# Nanobody replacements against an HMA domain-containing protein

A tyrosine in a loop near the target's C-terminus was the most distinctive residue of the site, its ring surrounded by nanobody side chains. The target was an HMA domain-containing protein from Sulfolobus acidocaldarius.

Target sequence: MDEFNKKEINNELRVMRFQVFDVECGNCVYKIKRALATLPDVVDINITPDFDNSKAVVILRYKGNLDKREIEEILKEISEESPYHEYKAVWES

Starting nanobody: QVQLQESGGGLVQAGGSLRLSCAASGRITSRFAFGWFRQAPGKEREFVAAIKWSGSRTNYADSVKGRFTISRDNAKNTVYLQMNSLKPEDTAVYYCAAVDFSKGTDEFSYWGQGTQVTVSS

Folding the sequences together gives this model.
């Protein structure tokens, strides 16, 4: 494998699973999905909400390298646009 | 339908305190959130504080953190804004607002008529 040629993108499909808290309604789900879709090399985004518990499970399929901090940063950005939502990722061990 | 009525505004000297009240009529469930906004003359309305009716979360604008406290009284269907260490720049009309998340929205859609707060030097 030529590491110089591979620094840009990993083509293998990967999966990231986490919960997002403070998810209250369909509009929350929509905002999160659109924001996650801006991440590089995201292939598929599945969000299963649990509005009664103000949360959702996110399954993100992607190519390349994606850091948990990128997820946390994008959630912070959309939270700053809301007067009462603070979307936070919770990572499973 | 939910209707909101603010009270408790007035004139106060800098460094003083006021408590605003927002009485809600109608059915309020745990799927509601309430907020306070303010608007000074010639300026855009700005967020001040929010509270989920469930009590699970509060949020504050940076300009009021540590000075203002939002709270609620479930028995009275009332939301409060305790304003301490008031500054002249806190002068504004203060509006109570609410959202019912069960309607599929996260935008405030119920608004009060506002109460004037004036902070003198």
């Amino acid at each position: 494998m030529d590491e110089f040629n591979k620094k840009e993108i990993n083509n293998e499909l990967r999966v990231m699973r986490f919960q997002v808290f403070d998810v209250e309604c369909g509009n929350c789900v929509y905002k999160i999905k659109r924001a996650l879709a801006t991440l590089p090399d995201v292939v598929d985004i599945n969000i299963t909400p649990d509005f009664d518990n103000s949360k959702a499970v996110v399954i993100l399929r992607y190519k390349g390298n994606l850091d948990k901090r990128e997820i946390e940063e994008i959630l912070k950005e959309i939270s700053e646009e809301s007067p009462y939502h603070e979307y936070k990722a919770v990572w499973e061990s | 339908q939910v209707q909101l009525q603010e009270s408790g505004g007035g004139l106060v000297q800098a460094g003083g305190s006021l408590r605003l009240s927002c009485a809600a009529s109608g059915r309020i469930t745990s799927r509601f959130a309430f907020g306070w906004f303010r608007q000074a003359p010639g300026k855009e309305r700005e967020f001040v504080a929010a509270i989920k009716w469930s009590g699970s979360r509060t949020n504050y604008a940076d300009s009021v953190k540590g000075r203002f406290t939002i709270s609620r009284d479930n028995a009275k269907n009332t939301v409060y804004l305790q304003m301490n260490s008031l500054k002249p720049e806190d002068t504004a009309v203060y509006y109570c607002a609410a959202v019912d998340f069960s309607k599929g929205t996260d935008e405030f859609s119920y608004w009060g008529q506002g109460t004037q707060v004036t902070v003198s030097s």

All structures and binding effects described here were predicted by computation, and none was measured. Residues are numbered sequentially along each chain, without an antibody numbering scheme.

That tyrosine, Y84, initially lay against the binder's A50, V99, F101, D106 and F108. Nearby, the target's acidic D22, E24 and E86 paired with the binder's K52 and R57. Each design was built from, and compared with, the best so far, called the parent sequence.

## Design 1: R31Y + T105D

In this binder, R31Y + T105D reduced predicted binding. In CDR1, R31 had hydrogen-bonded to the backbone of target E24 and rested against target F51, while T105 in CDR3 only grazed target C25. Removing a positive charge and adding a negative one may have suited this acidic region poorly, but the variant could not be placed reliably.

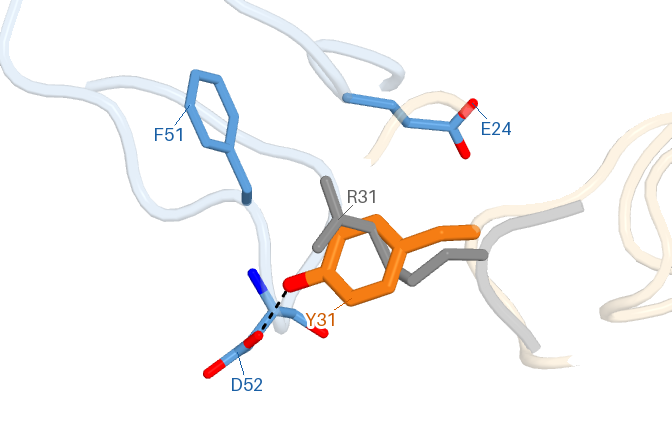
R31Y near target E24, F51 and D52, with the old side chain gray, the new one orange and target residues blue. Throughout, dashed lines are the polar contacts of just the one model drawn; the discussion ignores those that don't recur across predictions.

## Design 2: G104W + D106H

In the G104W + D106H variant, the predicted interaction was weakened. In CDR3, G104 had skimmed target residues C25 to N27, and D106 had hydrogen-bonded to target N27 and formed a salt bridge with target K31. Histidine cannot supply that negative charge, and tryptophan demands far more room than glycine. With no dependable pose, either remained a possible cause.

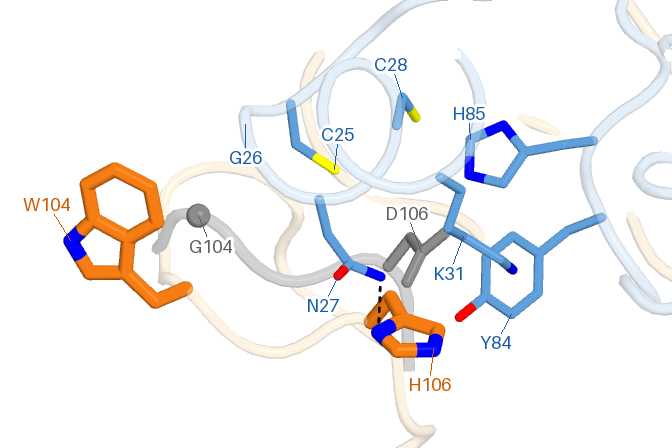
G104W + D106H near target C25, G26, N27, K31 and Y84.

## Design 3: A50I + R57W + F101A

Through A50I + R57W + F101A, the binder's predicted affinity fell. In CDR2, A50 had touched target Y84 and R57 had paired with target E86, while F101 in CDR3 lay against target E24, Y84 and H85. Crowding, lost charge or the missing ring could each have contributed, though the new binding arrangement was uncertain.

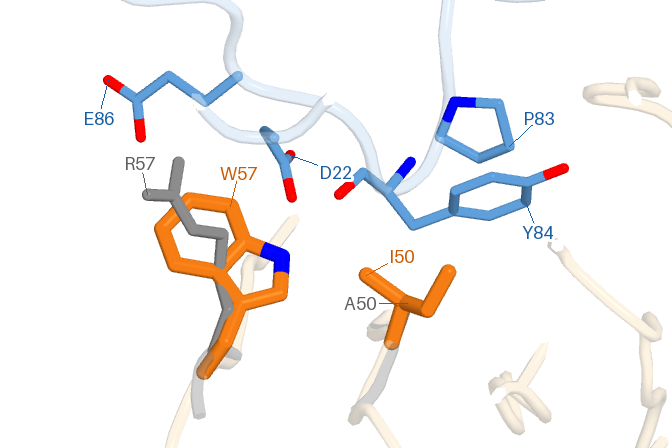
R57W and A50I, overlaid on the earlier pose, near target D22, P83, Y84 and E86.

## Design 4: R57K + D106N

The model suggested that R57K + D106N left affinity lower than before. Lysine kept the charge that R57 had offered target E86, with different geometry. Asparagine kept the shape of D106 but could not form its salt bridge to target K31. That loss was a plausible cause, although no trustworthy pose emerged to support it.

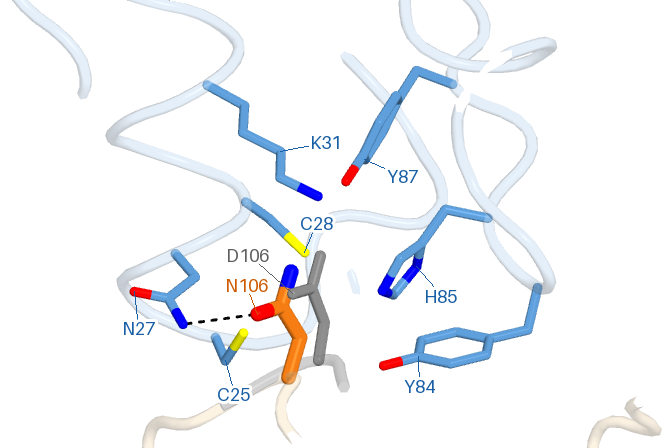
D106N near target N27, K31, Y84 and H85.

## Design 5: S56G + N59K + K103D + G104D

Judged against the parent sequence, S56G + N59K + K103D + G104D conferred improved predicted binding. In CDR2, N59 had hydrogen-bonded to the backbone of target P83. The longer K59 reached the backbones of target S79, S82 and H85 and lay along P83, Y84 and E86. Lysine suits such a spot, since carbonyl oxygens at a helix end readily accept its hydrogen bonds.

In CDR3, D104 added a hydrogen bond to the backbone of target G26. Binder positions 56 and 103 made no lasting contact before or after. The gain belonged to the whole set, which became the parent sequence.

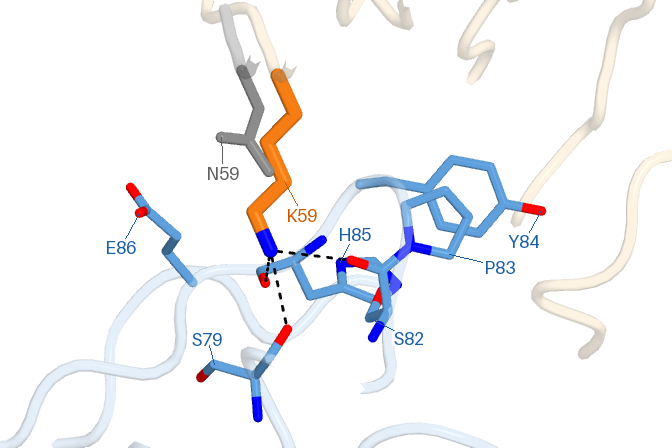
N59K beside target S79, S82, P83, Y84, H85 and E86.

## Design 6: F101M + D106E + F108L

In this binder, F101M + D106E + F108L boosted predicted binding. The contacts did not readily explain why, since all of these CDR3 positions touched less. M101 and L108 kept only their packing against target Y84, and E106 merely brushed target N27 and K31. Elsewhere, binder F37 and A50 gained packing on Y84, while K52 and R57 lost contacts, suggesting that the binder had settled differently. These replacements were carried forward.

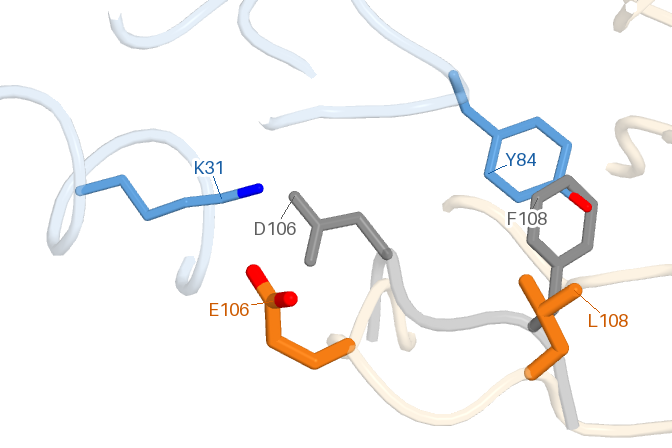
D106E and F108L near target K31 and Y84, with the old binder overlaid on the new pose.

## Design 7: M101F + E106D

In the M101F + E106D variant, the predicted interaction was strengthened. F101 again spanned target E24, Y84 and H85. The shorter D106 regained the salt bridge to target K31, hydrogen-bonded to N27 and H85, and packed against C25. Binder E107 also reached N27.

This new parent sequence differed from design 5 only by F108L, pointing to that replacement as the source of the previous gain. Perhaps leucine let target Y84 settle more comfortably than phenylalanine had.

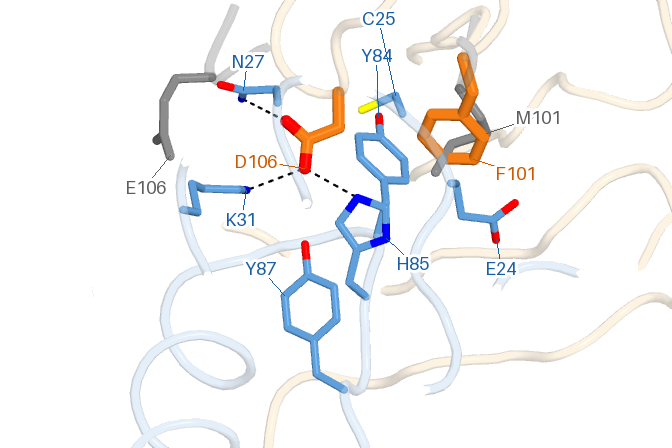
E106D and M101F near target E24, N27, K31, Y84 and H85, with the old binder overlaid on the new pose.

## Design 8: F34S + D104Q

Through F34S + D104Q, predicted affinity fell. Position 34 in CDR1 hardly met target Y84 with either side chain. Q104 made backbone hydrogen bonds with target G26 and N27 and reached F51, but lacked the side-chain bond from D104 to G26. That loss may have mattered, or serine may have left CDR1 less well supported.

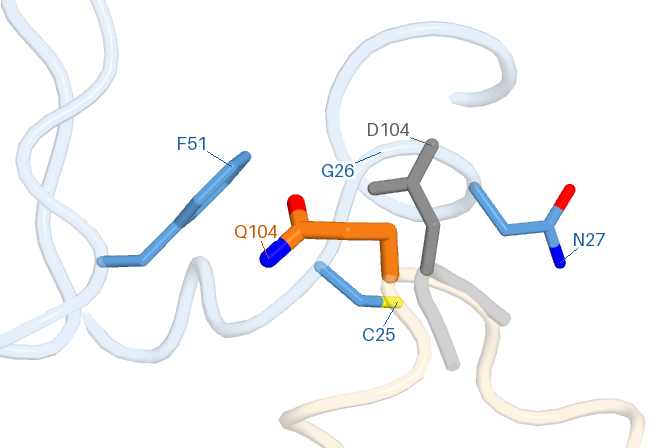
D104Q near target C25, G26, N27 and F51.

## Design 9: D104G + S109L

The model suggested that D104G + S109L lowered affinity. G104 bonded to target G26 and N27 through its backbone alone. In CDR3, L109 lost serine's faint contact with target Y84, and binder F37 also left that ring. Together with design 8, this hinted that aspartate was useful at 104, where the target's helix begins and exposes backbone NH groups, though neither design changed it alone.

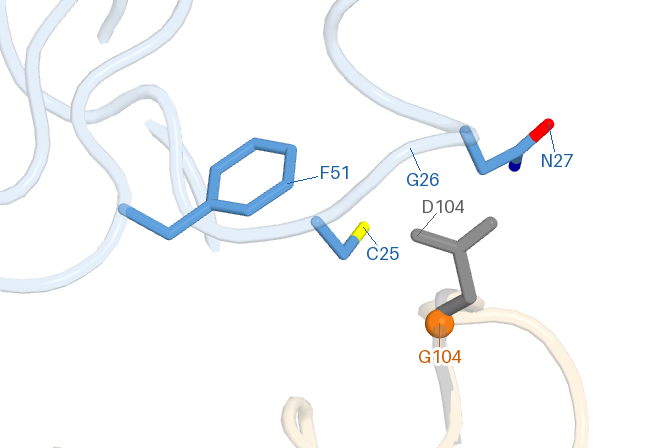
D104G near target C25, G26, N27 and F51.

## Design 10: A97Y + F101K + T105R

Judged against the parent sequence, A97Y + F101K + T105R conferred greatly diminished predicted binding. New bonds did form in CDR3: Y97 reached the backbone of target P83, and K101 paired with target E24. However, K101 lost phenylalanine's packing on E24 and H85, R105 found no stable partner, and binder F37, K52 and K59 each lost contacts. The added bonds apparently could not offset a disturbed fit.

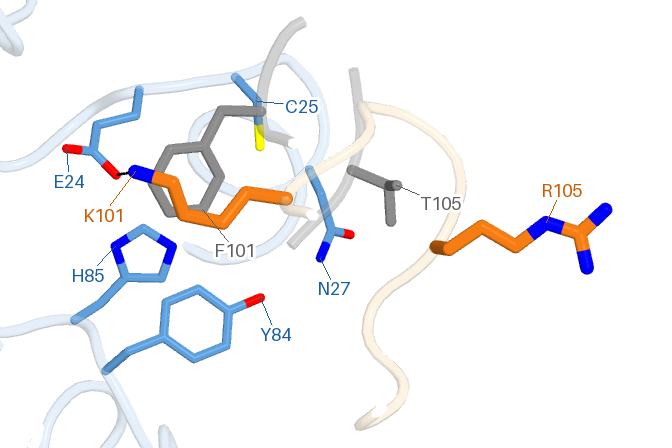
F101K and T105R near target E24, C25, N27, Y84 and H85.

## Design 11: A98I + T105A

In this binder, A98I + T105A sharply reduced predicted binding. Both CDR3 positions had only skimmed the target, and neither new side chain engaged it. Yet the unchanged D106 lost its contacts with target C25, N27 and K31. The replacements probably reshaped the loop that presented this aspartate.

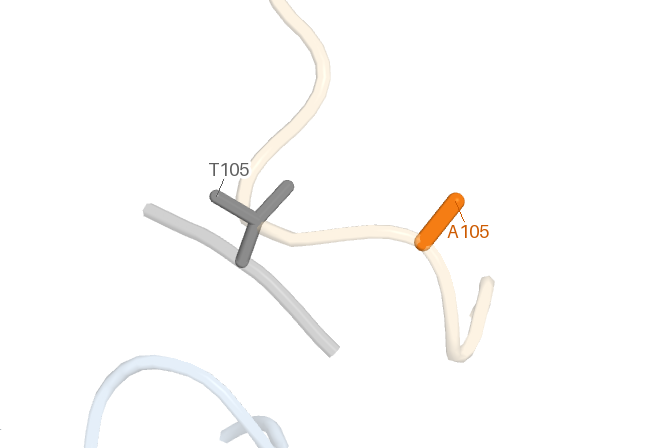
T105A, with the old binder overlaid on the new pose and no target residue close enough to show.

## Design 12: R57I + S109R

In the R57I + S109R variant, the predicted interaction was greatly weakened. R57, by then paired with target D22, gave way to an isoleucine with no stable contact, and R109 found no partner either. Binder L108 gained packing on target Y84, while F37 lost it and E107 released target N27. These changes did not reveal which replacement was costly.

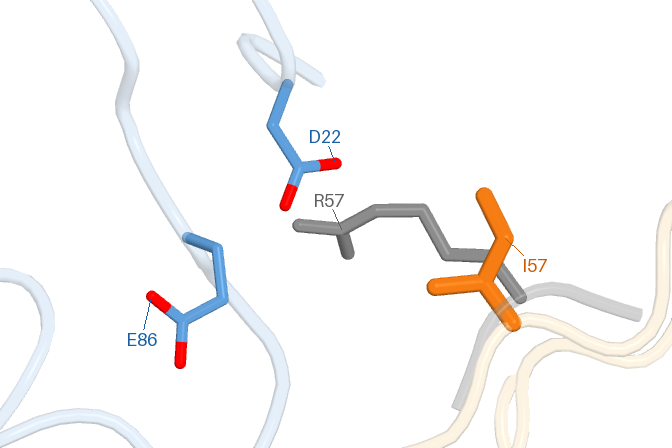
R57I near target D22 and E86.

## Design 13: R31V + F34Y

Through R31V + F34Y, predicted affinity fell steeply. V31 lost arginine's hydrogen bond to the backbone of target E24, while Y34 remained marginal to target Y84. Binder F32 moved onto E24 and H85, F101 shifted from Y84 and H85 toward C25, and K59 lost its salt bridge to E86. Altering CDR1 seemed to have rearranged the wider interface.

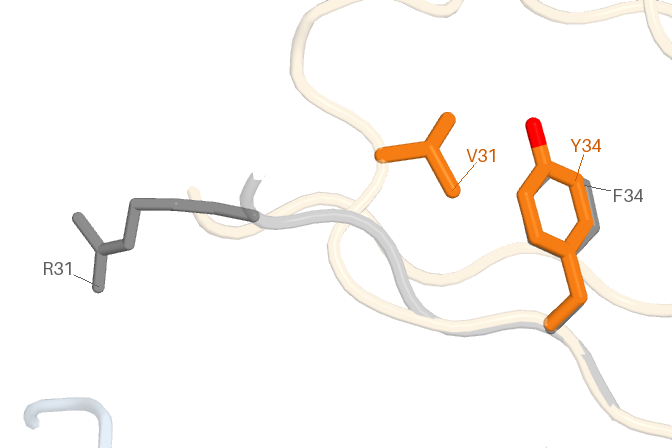
R31V + F34Y, with the old binder overlaid on the new pose and no target residue close enough to show.

## Design 14: R57A + L108T

The model suggested that R57A + L108T left affinity higher than before. L108 had made no persistent contact in the parent sequence, whereas T108 hydrogen-bonded to target Y84, a natural role for a small hydroxyl side chain. Binder D106 also gained packing on target N27.

A57 gave up the salt bridge to target D22, and binder F37 and E107 lost the same contacts as in design 12. Those losses alone therefore seemed insufficient to explain that earlier drop. Both replacements entered the parent sequence.

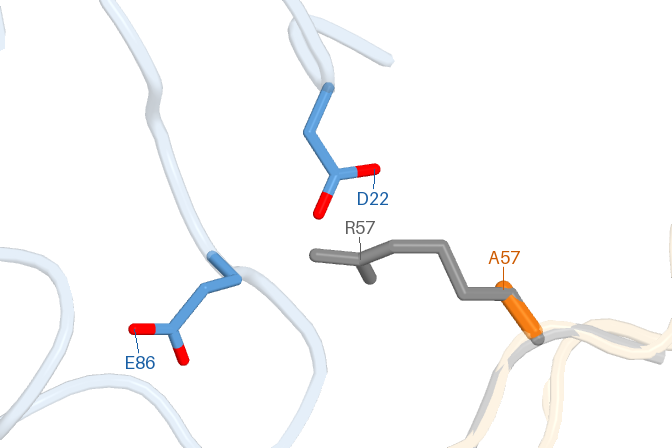
R57A near target D22 and E86.

## Design 15: R31K + A97L + T105R + D106P

Judged against the parent sequence, R31K + A97L + T105R + D106P conferred much poorer predicted binding. Proline could not reproduce the bonds from D106 to target N27, K31 and H85, and probably constrained CDR3. Binder R31 had bonded to target E24, while A97 and T105 had been peripheral. No credible pose was available to separate these effects.

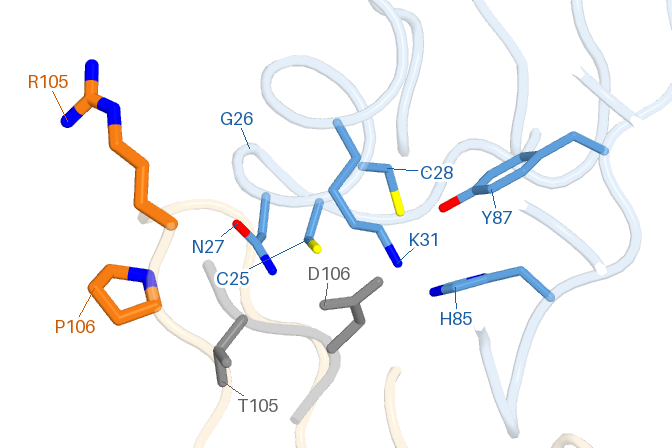
D106P and T105R, overlaid on the earlier pose, near target C25, N27, K31 and H85.

## Design 16: G35I + A50L + F101D

In this binder, G35I + A50L + F101D greatly reduced predicted binding. Small G35 in CDR1 and A50 in CDR2 had bordered target Y84, so larger side chains may have crowded it. D101 exchanged a packing ring for a negative charge near target E24. These explanations remained tentative, because the complex could not be modelled with confidence.

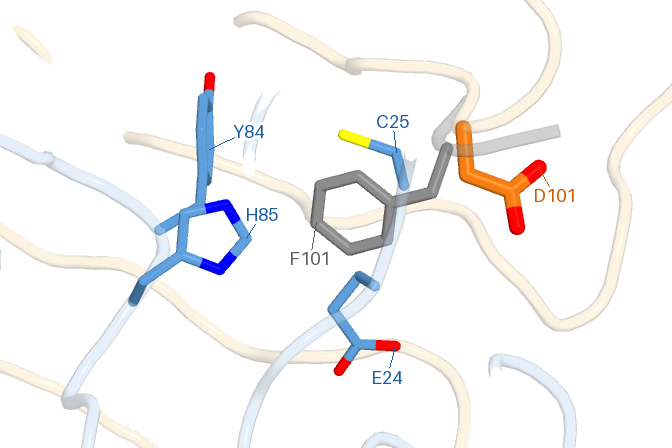
F101D, overlaid on the earlier pose, near target E24, C25, Y84 and H85.

## What the predictions favored

Design 14 was the best overall, with a confidently modelled interface and far better predicted binding than the start. It carried S56G + R57A + N59K + K103D + G104D + F108T.

Final sequence: QVQLQESGGGLVQAGGSLRLSCAASGRITSRFAFGWFRQAPGKEREFVAAIKWSGGATKYADSVKGRFTISRDNAKNTVYLQMNSLKPEDTAVYYCAAVDFSDDTDETSYWGQGTQVTVSS

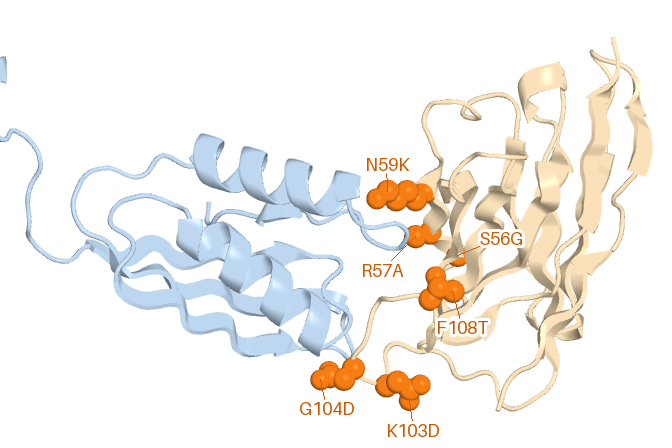
The final complex, with the target pale blue, the binder pale orange and side chains that differ from the start as orange spheres.

The predictions favored enclosing target Y84 with small binder residues at 33 and 50, valine at 99, phenylalanine at 101 and a hydrogen-bonding threonine at 108. Framework F37 and F47 covered the neighboring target P83.

Around this core, they favored complementary polar groups. Binder R31 bonded to the backbone of target E24, K52 paired with D22 and E24, and K59 engaged E86 and the backbone from S79 to H85. Aspartates suited binder position 104, beside target G26, and position 106, against target N27, K31 and H85. Arginine at 57 was dispensable in the company of T108.

The predictions argued against bulk at binder positions 35, 50, 97 and 98, charge at 101, loss of the acid at 106, and replacement of R31 or T105. Each warning came from combined replacements, so none established the cost of a single change.